Fitting an antibody to a bacterial PIN domain nuclease

A lone tryptophan marks one edge of the site considered here, on a PIN domain nuclease from a bacterial toxin-antitoxin system. Beside it lie several leucines, a short loop and a helix carrying both positive and negative charges. The binder is an antibody Fv. All structures are computed, and every effect on binding reflects a model's assessment of the interface rather than a measurement.

The target sequence is: MRQVIDASVVLAWLLAERGGEAIEADGGPYCLSSVNLAEVLTKSVDRGLAVGEVMRLMKRLPIEHHDYARDDAALSAELRTATRVHGLSLGDRACLALGERLQLRVLTADAAWAAFDLGIDVHLIR

The starting antibody is: VH: QVQLVQSGAEVKKPGSSVKVSCKASGYTSTSSFMHWVRQAPGQGLEWIGYIDIRSGEAEYNQKFKDKATITADESTNTAYMELSSLRSEDTAVYYCARYDDDRDYWGQGTLVTVSS VL: DIQMTQSPSTLSASVGDRVTITCSASSSVRLFHWYQQKPGKAPKLLIYTIDDLASGVPARFSGSGSGTEFTLTISSLQPDDFATYYCHQRNQQPFTFGQGTKVEVK

Predicted structure:
Amino acid sequence: MRQVIDASVVLAWLLAERGGEAIEADGGPYCLSSVNLAEVLTKSVDRGLAVGEVMRLMKRLPIEHHDYARDDAALSAELRTATRVHGLSLGDRACLALGERLQLRVLTADAAWAAFDLGIDVHLIR
Amino acid sequence: QVQLVQSGAEVKKPGSSVKVSCKASGYTSTSSFMHWVRQAPGQGLEWIGYIDIRSGEAEYNQKFKDKATITADESTNTAYMELSSLRSEDTAVYYCARYDDDRDYWGQGTLVTVSS
Amino acid sequence: DIQMTQSPSTLSASVGDRVTITCSASSSVRLFHWYQQKPGKAPKLLIYTIDDLASGVPARFSGSGSGTEFTLTISSLQPDDFATYYCHQRNQQPFTFGQGTKVEVK
């Protein structure tokens, strides 16, 4: 099932955390914004992991990489009002903007995303 | 290619300190992290911590937080590990290592012997 | 901390034998590696991320497993393969190694 995933989903899988089993090698494809890829790699570096090591492991998933484009910037700005009270980062809104642009379901591990009526189909991996 | 060369073996008395160096040479297109791992005689491997040579920021295994101090000199691409208040159980070979994609780079090891 | 437990601790084998070493993690890991070490030498990366051969490693080595249970297999043991083998996880700091499995001449 083609769907958008955020950094928390990738990290849950990468680090073998609870809920990470929701994404699988024979699932997907999983659409990932380049902004959220940067978040995954940044948090991995913060844990002492090499970027190359992480990117190689991620090749085991059927990830569909999407650049963050001007249309995504506009969509993420439009999401500001609905998400401001929960403090969603630019990276979080980049993920949701990709979901809006592709008209796809968005998976996240962040329960705060379920608190919004976004018009975007958001699912928790728990 | 990438090569890690460590300082030579040390014999120390209990209560003293020692500083082991690890110099990296050759091209590297990956992480600037230098890890330290020890191996006591006849024993397995233990991860001590790592340093980002570019920033000088280090992270430690809590077990070694009060024993080891990891530093770096970016200009010489060298990492250092100082072990303080040496005891006989600190006798080990100490390795530096860089982890990469499909390969690792390890120093030759530095034997630190602590004896009274 | 994630504890890594290898089995067996020591294994006697002959050239040509199929050798199997197991590693059990106290919680699930995915950044999981196998290392080979010979006396007086630094560890050498053998298999990274569960089942990928490191650069220059012969095809007789293979890795498998998932979750908490992992296996290193040598399909036909060669003289160069008598060594100690370690599993290693980098999922969670502190990064930990198994206690080692020494493969020695029968």
């Amino acid at each position: 099932m083609r769907q958008v995933i955020d950094a928390s989903v990738v990290l849950a899988w990468l680090l073998a955390e609870r809920g990470g089993e929701a994404i699988e090698a024979d699932g997907g494809p999983y659409c990932l914004s380049s902004v959220n890829l940067a978040e995954v790699l940044t948090k991995s570096v913060d844990r002492g992991l090499a970027v190359g090591e992480v990117m190689r492991l991620m090749k085991r998933l059927p990830i569909e990489h999407h650049d963050y484009a001007r249309d995504d910037a506009a969509l993420s700005a439009e999401l500001r009002t609905a998400t401001r009270v929960h403090g969603l980062s630019l990276g979080d809104r980049a993920c949701l903007a990709l979901g809006e642009r592709l008209q796809l379901r968005v998976l996240t591990a962040d329960a705060a995303w379920a608190a919004f009526d976004l018009g975007i189909d958001v699912h928790l991996i728990r | 290619q990438v090569q890690l060369v460590q300082s030579g073996a040390e014999v120390k008395k209990p209560g003293s300190s020692v500083k082991v160096s690890c110099k990296a040479s050759g091209y590297t297109s990956t992480s600037s992290f230098m890890h330290w791992v020890r191996q006591a005689p006849g024993q397995g491997l233990e991860w001590i911590g790592y340093i980002d040579i570019r920033s000088g920021e280090a992270e430690y295994n809590q077990k070694f937080k009060d024993k080891a101090t990891i530093t770096a000199d970016e200009s010489t691409n060298t990492a250092y590990m100082e072990l303080s208040s040496l005891r006989s159980e600190d006798t080990a070979v100490y390795y530096c290592a860089r982890y990469d994609d499909d390969r690792d780079y390890w120093g030759q090891g530095t034997l630190v012997t602590v004896s009274s | 901390d994630i504890q890594m437990t290898q089995s067996p601790s020591t294994l006697s084998a002959s050239v040509g034998d199929r050798v199997t070493i197991t590693c059990s993690a106290s919680s699930s890991v995915r950044l999981f590696h196998w290392y080979q070490q010979k006396p007086g030498k630094a560890p050498k990366l053998l298999i990274y991320t569960i089942d990928d051969l490191a650069s220059g490693v012969p095809a007789r080595f293979s890795g498998s497993g998932s979750g908490t249970e992992f296996t290193l297999t040598i399909s036909s043991l060669q003289p160069d393969d008598f060594a100690t083998y370690y599993c290693h996880q980098r999922n969670q700091q502190p990064f930990t190694f198994g206690q080692g499995t020494k493969v020695e001449v029968k």

Heavy and light chain residues carry the prefixes H: and L:, and target residues have none. Numbering runs sequentially along each chain and follows no antibody scheme. Each mutant is compared with the parent sequence, meaning the best design up to that point.

At the start, light chain CDR1 lies against W13, L14, L49 and L57, its CDR2 faces R60, and its CDR3 reaches L15, R47 and E53. The heavy chain covers the loop around G48 and extends to R56.

The first mutant, L:R30M/L:D51W, is predicted to impair binding. Methionine keeps the arginine's contacts with W13, L14 and L57 but cannot donate its hydrogen bond to the W13 backbone. In CDR2, tryptophan rests against L57 and R60 where aspartate formed a salt bridge with R60, and L:T49 also loses its hydrogen bonds to R60. The added bulk apparently does not repay the lost polar contacts, though either substitution could be responsible.

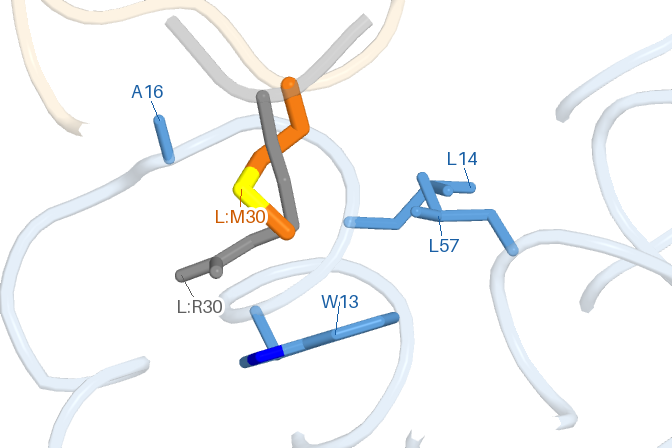
L:R30M beside W13, L14, A16 and L57, with the old side chain in gray, the new one in orange and target residues in blue. Only one of the repeated predictions is pictured each time, with dashes for its possible hydrogen bonds; some don't hold up in repeat predictions, and the text doesn't count them.

With H:D101G/L:V29L, predicted affinity increases. The aspartate in heavy chain CDR3 touched G52 and paired with R56, whereas glycine only grazes E53. Meanwhile, the backbone of H:D100 gains a hydrogen bond to R56, and H:F33 picks up L49 and A50. Glycine may let the loop settle more comfortably, but the leucine, which brushes A16 as valine did, could contribute too. Both substitutions enter the parent sequence.

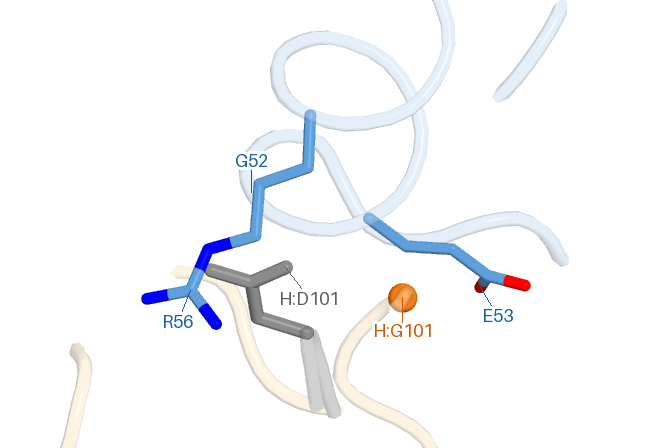
H:D101G near G52, E53 and R56.

L:R90W is predicted to be very harmful. The CDR3 arginine forms a salt bridge with E53, and with tryptophan in its place the antibody can no longer be positioned reliably on the target. Losing the charge, adding a rigid ring, or both may be the cause.

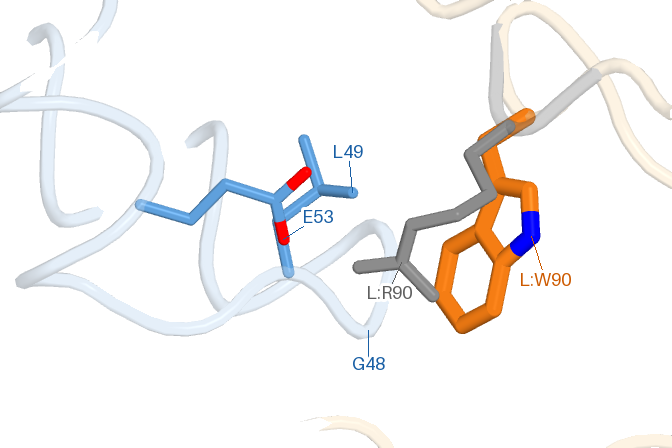
L:R90W with G48, L49 and E53.

For H:F33L/L:L29Y, the predicted effect is strongly negative. The CDR1 phenylalanine spans G48, L49 and A50, while leucine reaches only G48. Tyrosine at L:29 still just skims A16, so its size buys no new contact. An unfavorable approach of H:R103 to R56 disappears, yet that does not rescue the pair.

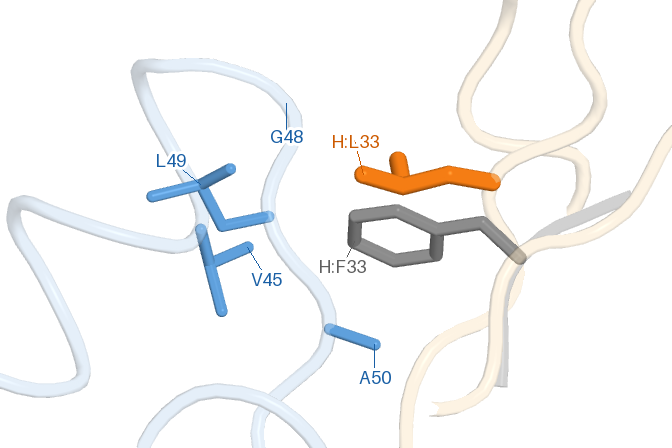
H:F33L beside V45, G48, L49 and A50.

H:D100E/L:L31F is predicted to bind more tightly. Leucine at L:31 touched L14 and L49, and phenylalanine extends this to L15, E53, V54 and L57, filling a largely hydrophobic patch. Glutamate at H:100 gives up the aspartate's bonds to R56 and lies loosely near A50 and G52. The antibody shifts: H:Y50 gains a hydrogen bond to the D46 backbone and L:H33 one to E53, while H:F33 leaves L49 and A50 and H:D102 loses its salt bridge with R56. The ring is a plausible source of the gain, although it is not tested alone. This mutant becomes the parent sequence.

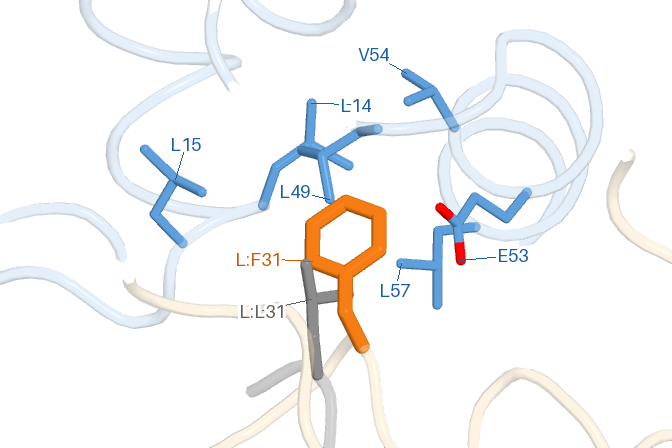
L:L31F among L14, L15, L49, E53, V54 and L57.

Predicted affinity decreases sharply with L:R30K/L:N91D. Lysine preserves the arginine's contacts, including the bond to W13. The CDR3 aspartate loses the asparagine's hydrogen bond to the L15 backbone, bonding to R47 through its own backbone instead, and L:F31 slips off L15. Aspartate cannot donate a side-chain hydrogen bond as asparagine does, which may explain part of the drop.

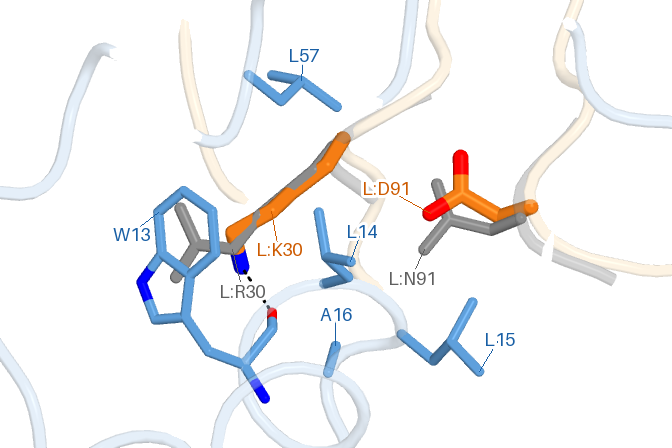
L:R30K and L:N91D near W13, L14, L15, A16 and L57.

L:R30G is predicted to weaken binding greatly. Without a side chain, this position loses both the hydrogen bond to W13 and its cover of W13, L14 and L57. Farther away, H:Y50 lets go of the D46 backbone, and a regained salt bridge between H:D102 and R56 does not compensate. This single substitution suggests that the arginine helps seat the whole interface.

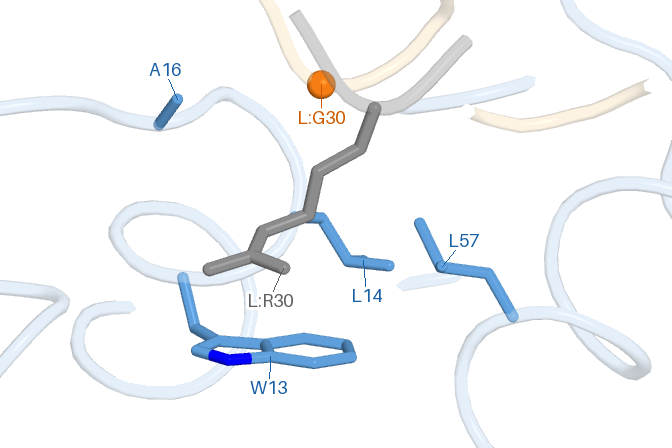
L:R30G beside W13, L14, A16 and L57.

The predicted effect of L:R30K/L:F95A is negative. Lysine again reproduces the arginine's contacts, while alanine in CDR3 removes the ring that lay against G48. A glycine leaves its backbone exposed for a flat side chain to cover, so that loss is a reasonable suspect, but lysine is not cleared.

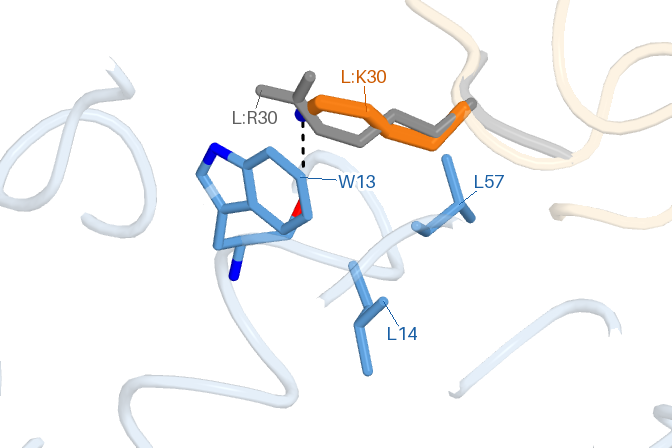
L:R30K with W13, L14 and L57.

L:D52E/L:Q93Y is predicted to bind more weakly. The CDR2 aspartate bridges both R56 and R60, whereas the longer glutamate holds only R56. Tyrosine keeps the glutamine's hydrogen bond to the R47 backbone and adds contact with that residue. The lost pairing with R60 may outweigh this, which would make reach as important as charge here.

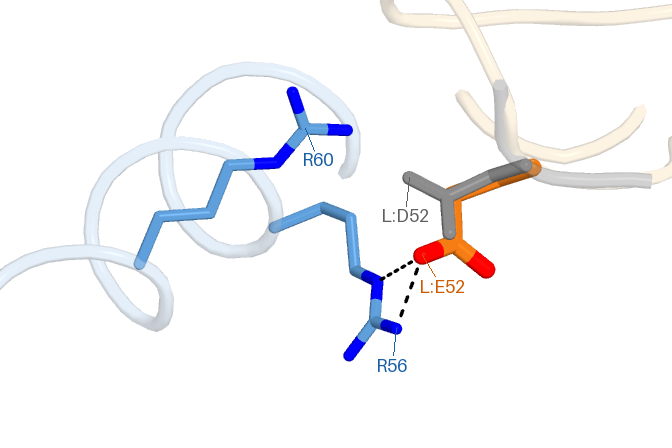
L:D52E facing R56 and R60.

L:S28L is predicted to be harmless, with no real gain. Leucine settles against A16, which the CDR1 serine hardly reached, but L:F31 and L:N91 lose their contacts with L15. These changes may simply cancel, and the parent sequence stays as it is.

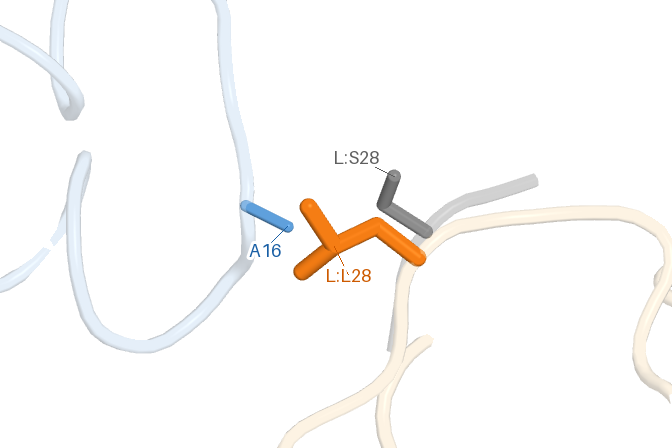
L:S28L next to A16.

H:F33L/L:R30I is predicted to impair binding severely. The parent's phenylalanine touches V45 and G48, and its arginine holds the W13 edge. Isoleucine is shorter than arginine and has no side-chain hydrogen bond donor, but the mutant yields no dependable model of the complex, so new contacts cannot explain the result.

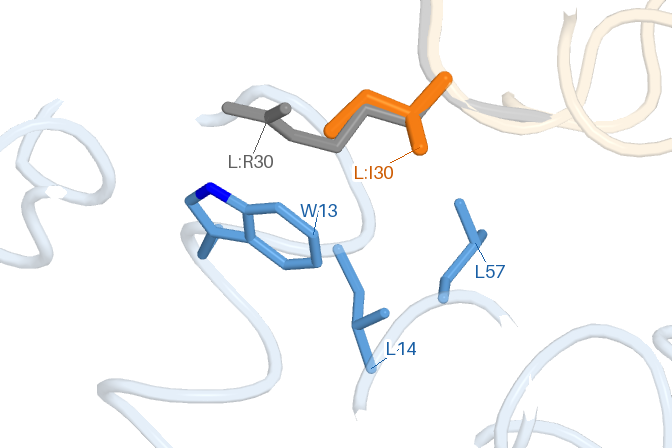
L:R30I with W13, L14 and L57.

With H:F33Y/H:G101I, predicted affinity falls steeply. Tyrosine stays on G48 and forms a hydrogen bond with the V45 backbone, while isoleucine presses against G52 where glycine hardly touched. However, H:Y50 loses its bond to D46 and L:T49 its contact with E53. Extra bulk at either heavy chain position may nudge the antibody out of place.

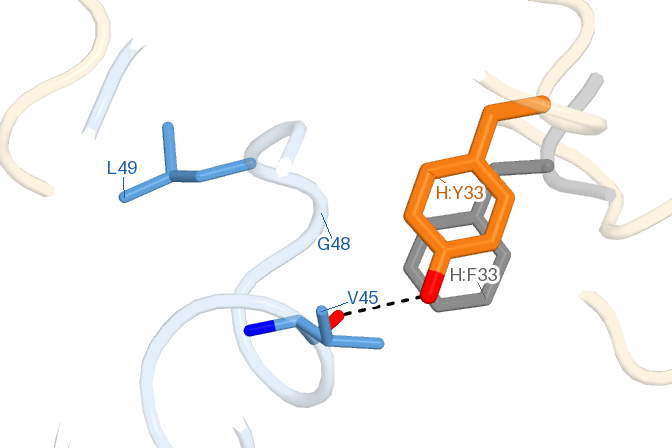
H:F33Y beside V45, G48 and L49.

L:S28M/L:R30W is predicted to be harmful. Methionine leans on A16, and tryptophan keeps the arginine's contacts, including the W13 hydrogen bond, while also reaching R60. Yet L:D52 loses its salt bridge with R60, L:F31 leaves L15, and L:N91 switches its hydrogen bond from L15 to L14. The large ring may be disturbing its neighbors, and bonding to W13 is evidently not enough.

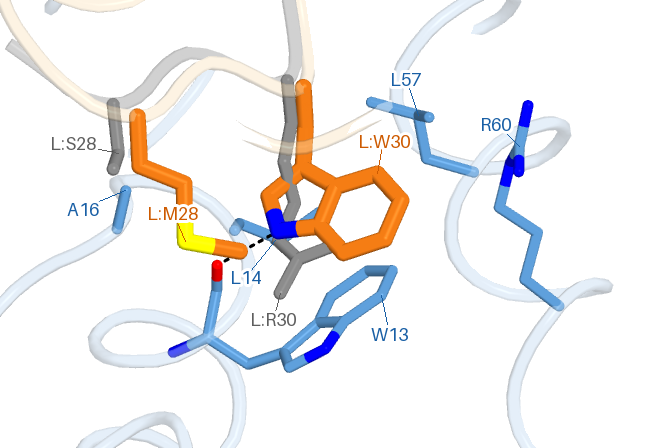
L:R30W and L:S28M near W13, L14, A16, L57 and R60.

H:E100Q/L:S28I leaves predicted affinity about the same and is not carried forward. Glutamine sits as loosely by A50 and G52 as glutamate did, so the charge seems dispensable. Isoleucine gains contact with A16 while L:N91 loses its bond to L15, much as with leucine at L:28.

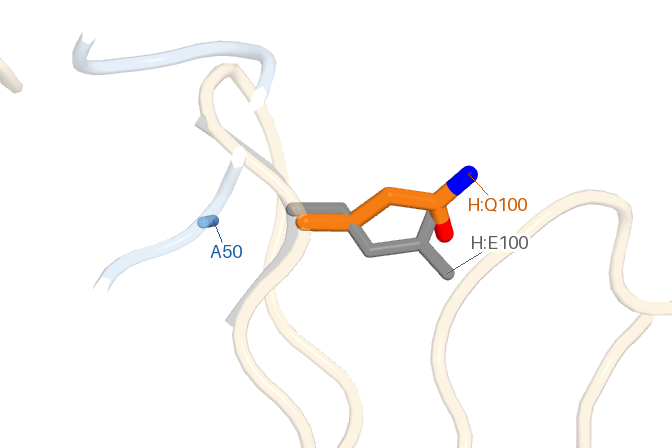
H:E100Q near A50.

On its own, H:F33L is predicted to improve binding, and it joins the parent sequence. Leucine keeps the contact with G48 and gives up V45, so the contacts do not explain the gain. The result does point to L:R30I as the likely problem in that earlier pair. For H:F33L/L:L29Y, the cause may be the tyrosine or the earlier parent, in which the phenylalanine still covered L49 and A50.

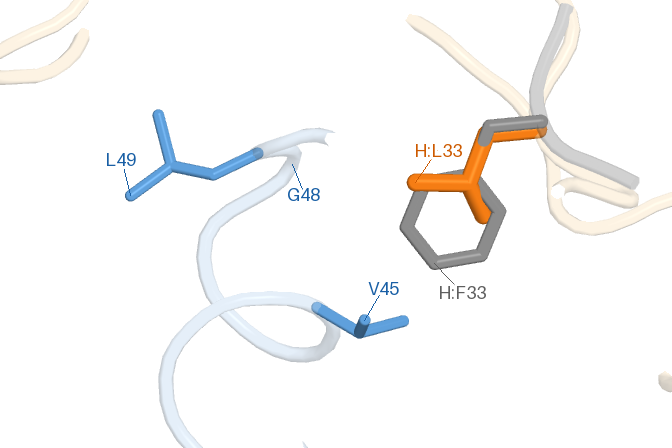
H:F33L with V45, G48 and L49.

The best design therefore combines H:F33L/H:D100E/H:D101G with L:V29L/L:L31F. It has a confidently modelled interface and is predicted to bind much more tightly than the starting antibody.

Its sequence is: VH: QVQLVQSGAEVKKPGSSVKVSCKASGYTSTSSLMHWVRQAPGQGLEWIGYIDIRSGEAEYNQKFKDKATITADESTNTAYMELSSLRSEDTAVYYCARYEGDRDYWGQGTLVTVSS VL: DIQMTQSPSTLSASVGDRVTITCSASSSLRFFHWYQQKPGKAPKLLIYTIDDLASGVPARFSGSGSGTEFTLTISSLQPDDFATYYCHQRNQQPFTFGQGTKVEVK

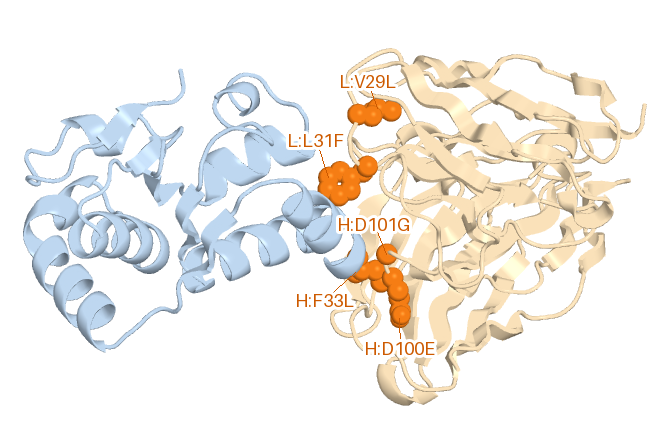
The final complex, with the target in pale blue, the antibody in pale orange and side chains that differ from the start as orange spheres.

The predictions favor a binder whose light chain carries most of the interface. At the hydrophobic patch, they favor phenylalanine at L:31 among the leucines and arginine at L:30, lying across W13, L14 and L57 and bonding to the W13 backbone. Every mutant that replaces this arginine fares worse, although only glycine is tested alone. The charged helix is best matched by arginine at L:90 and histidine at L:33 for E53, and by aspartates at L:51 and L:52 for R60, with the latter also holding R56.

The target's exposed backbone is served by hydrogen bonds from L:N91 to L15, L:Q93 to R47, and H:Y50 to D46 and G48. Over G48, the preferred design has phenylalanine at L:95 and leucine at H:33, with glycine keeping H:101 small near G52. Larger hydrophobic residues at L:28 offer no predicted benefit. Above all, the predictions argue against adding bulk at the expense of an established salt bridge or hydrogen bond.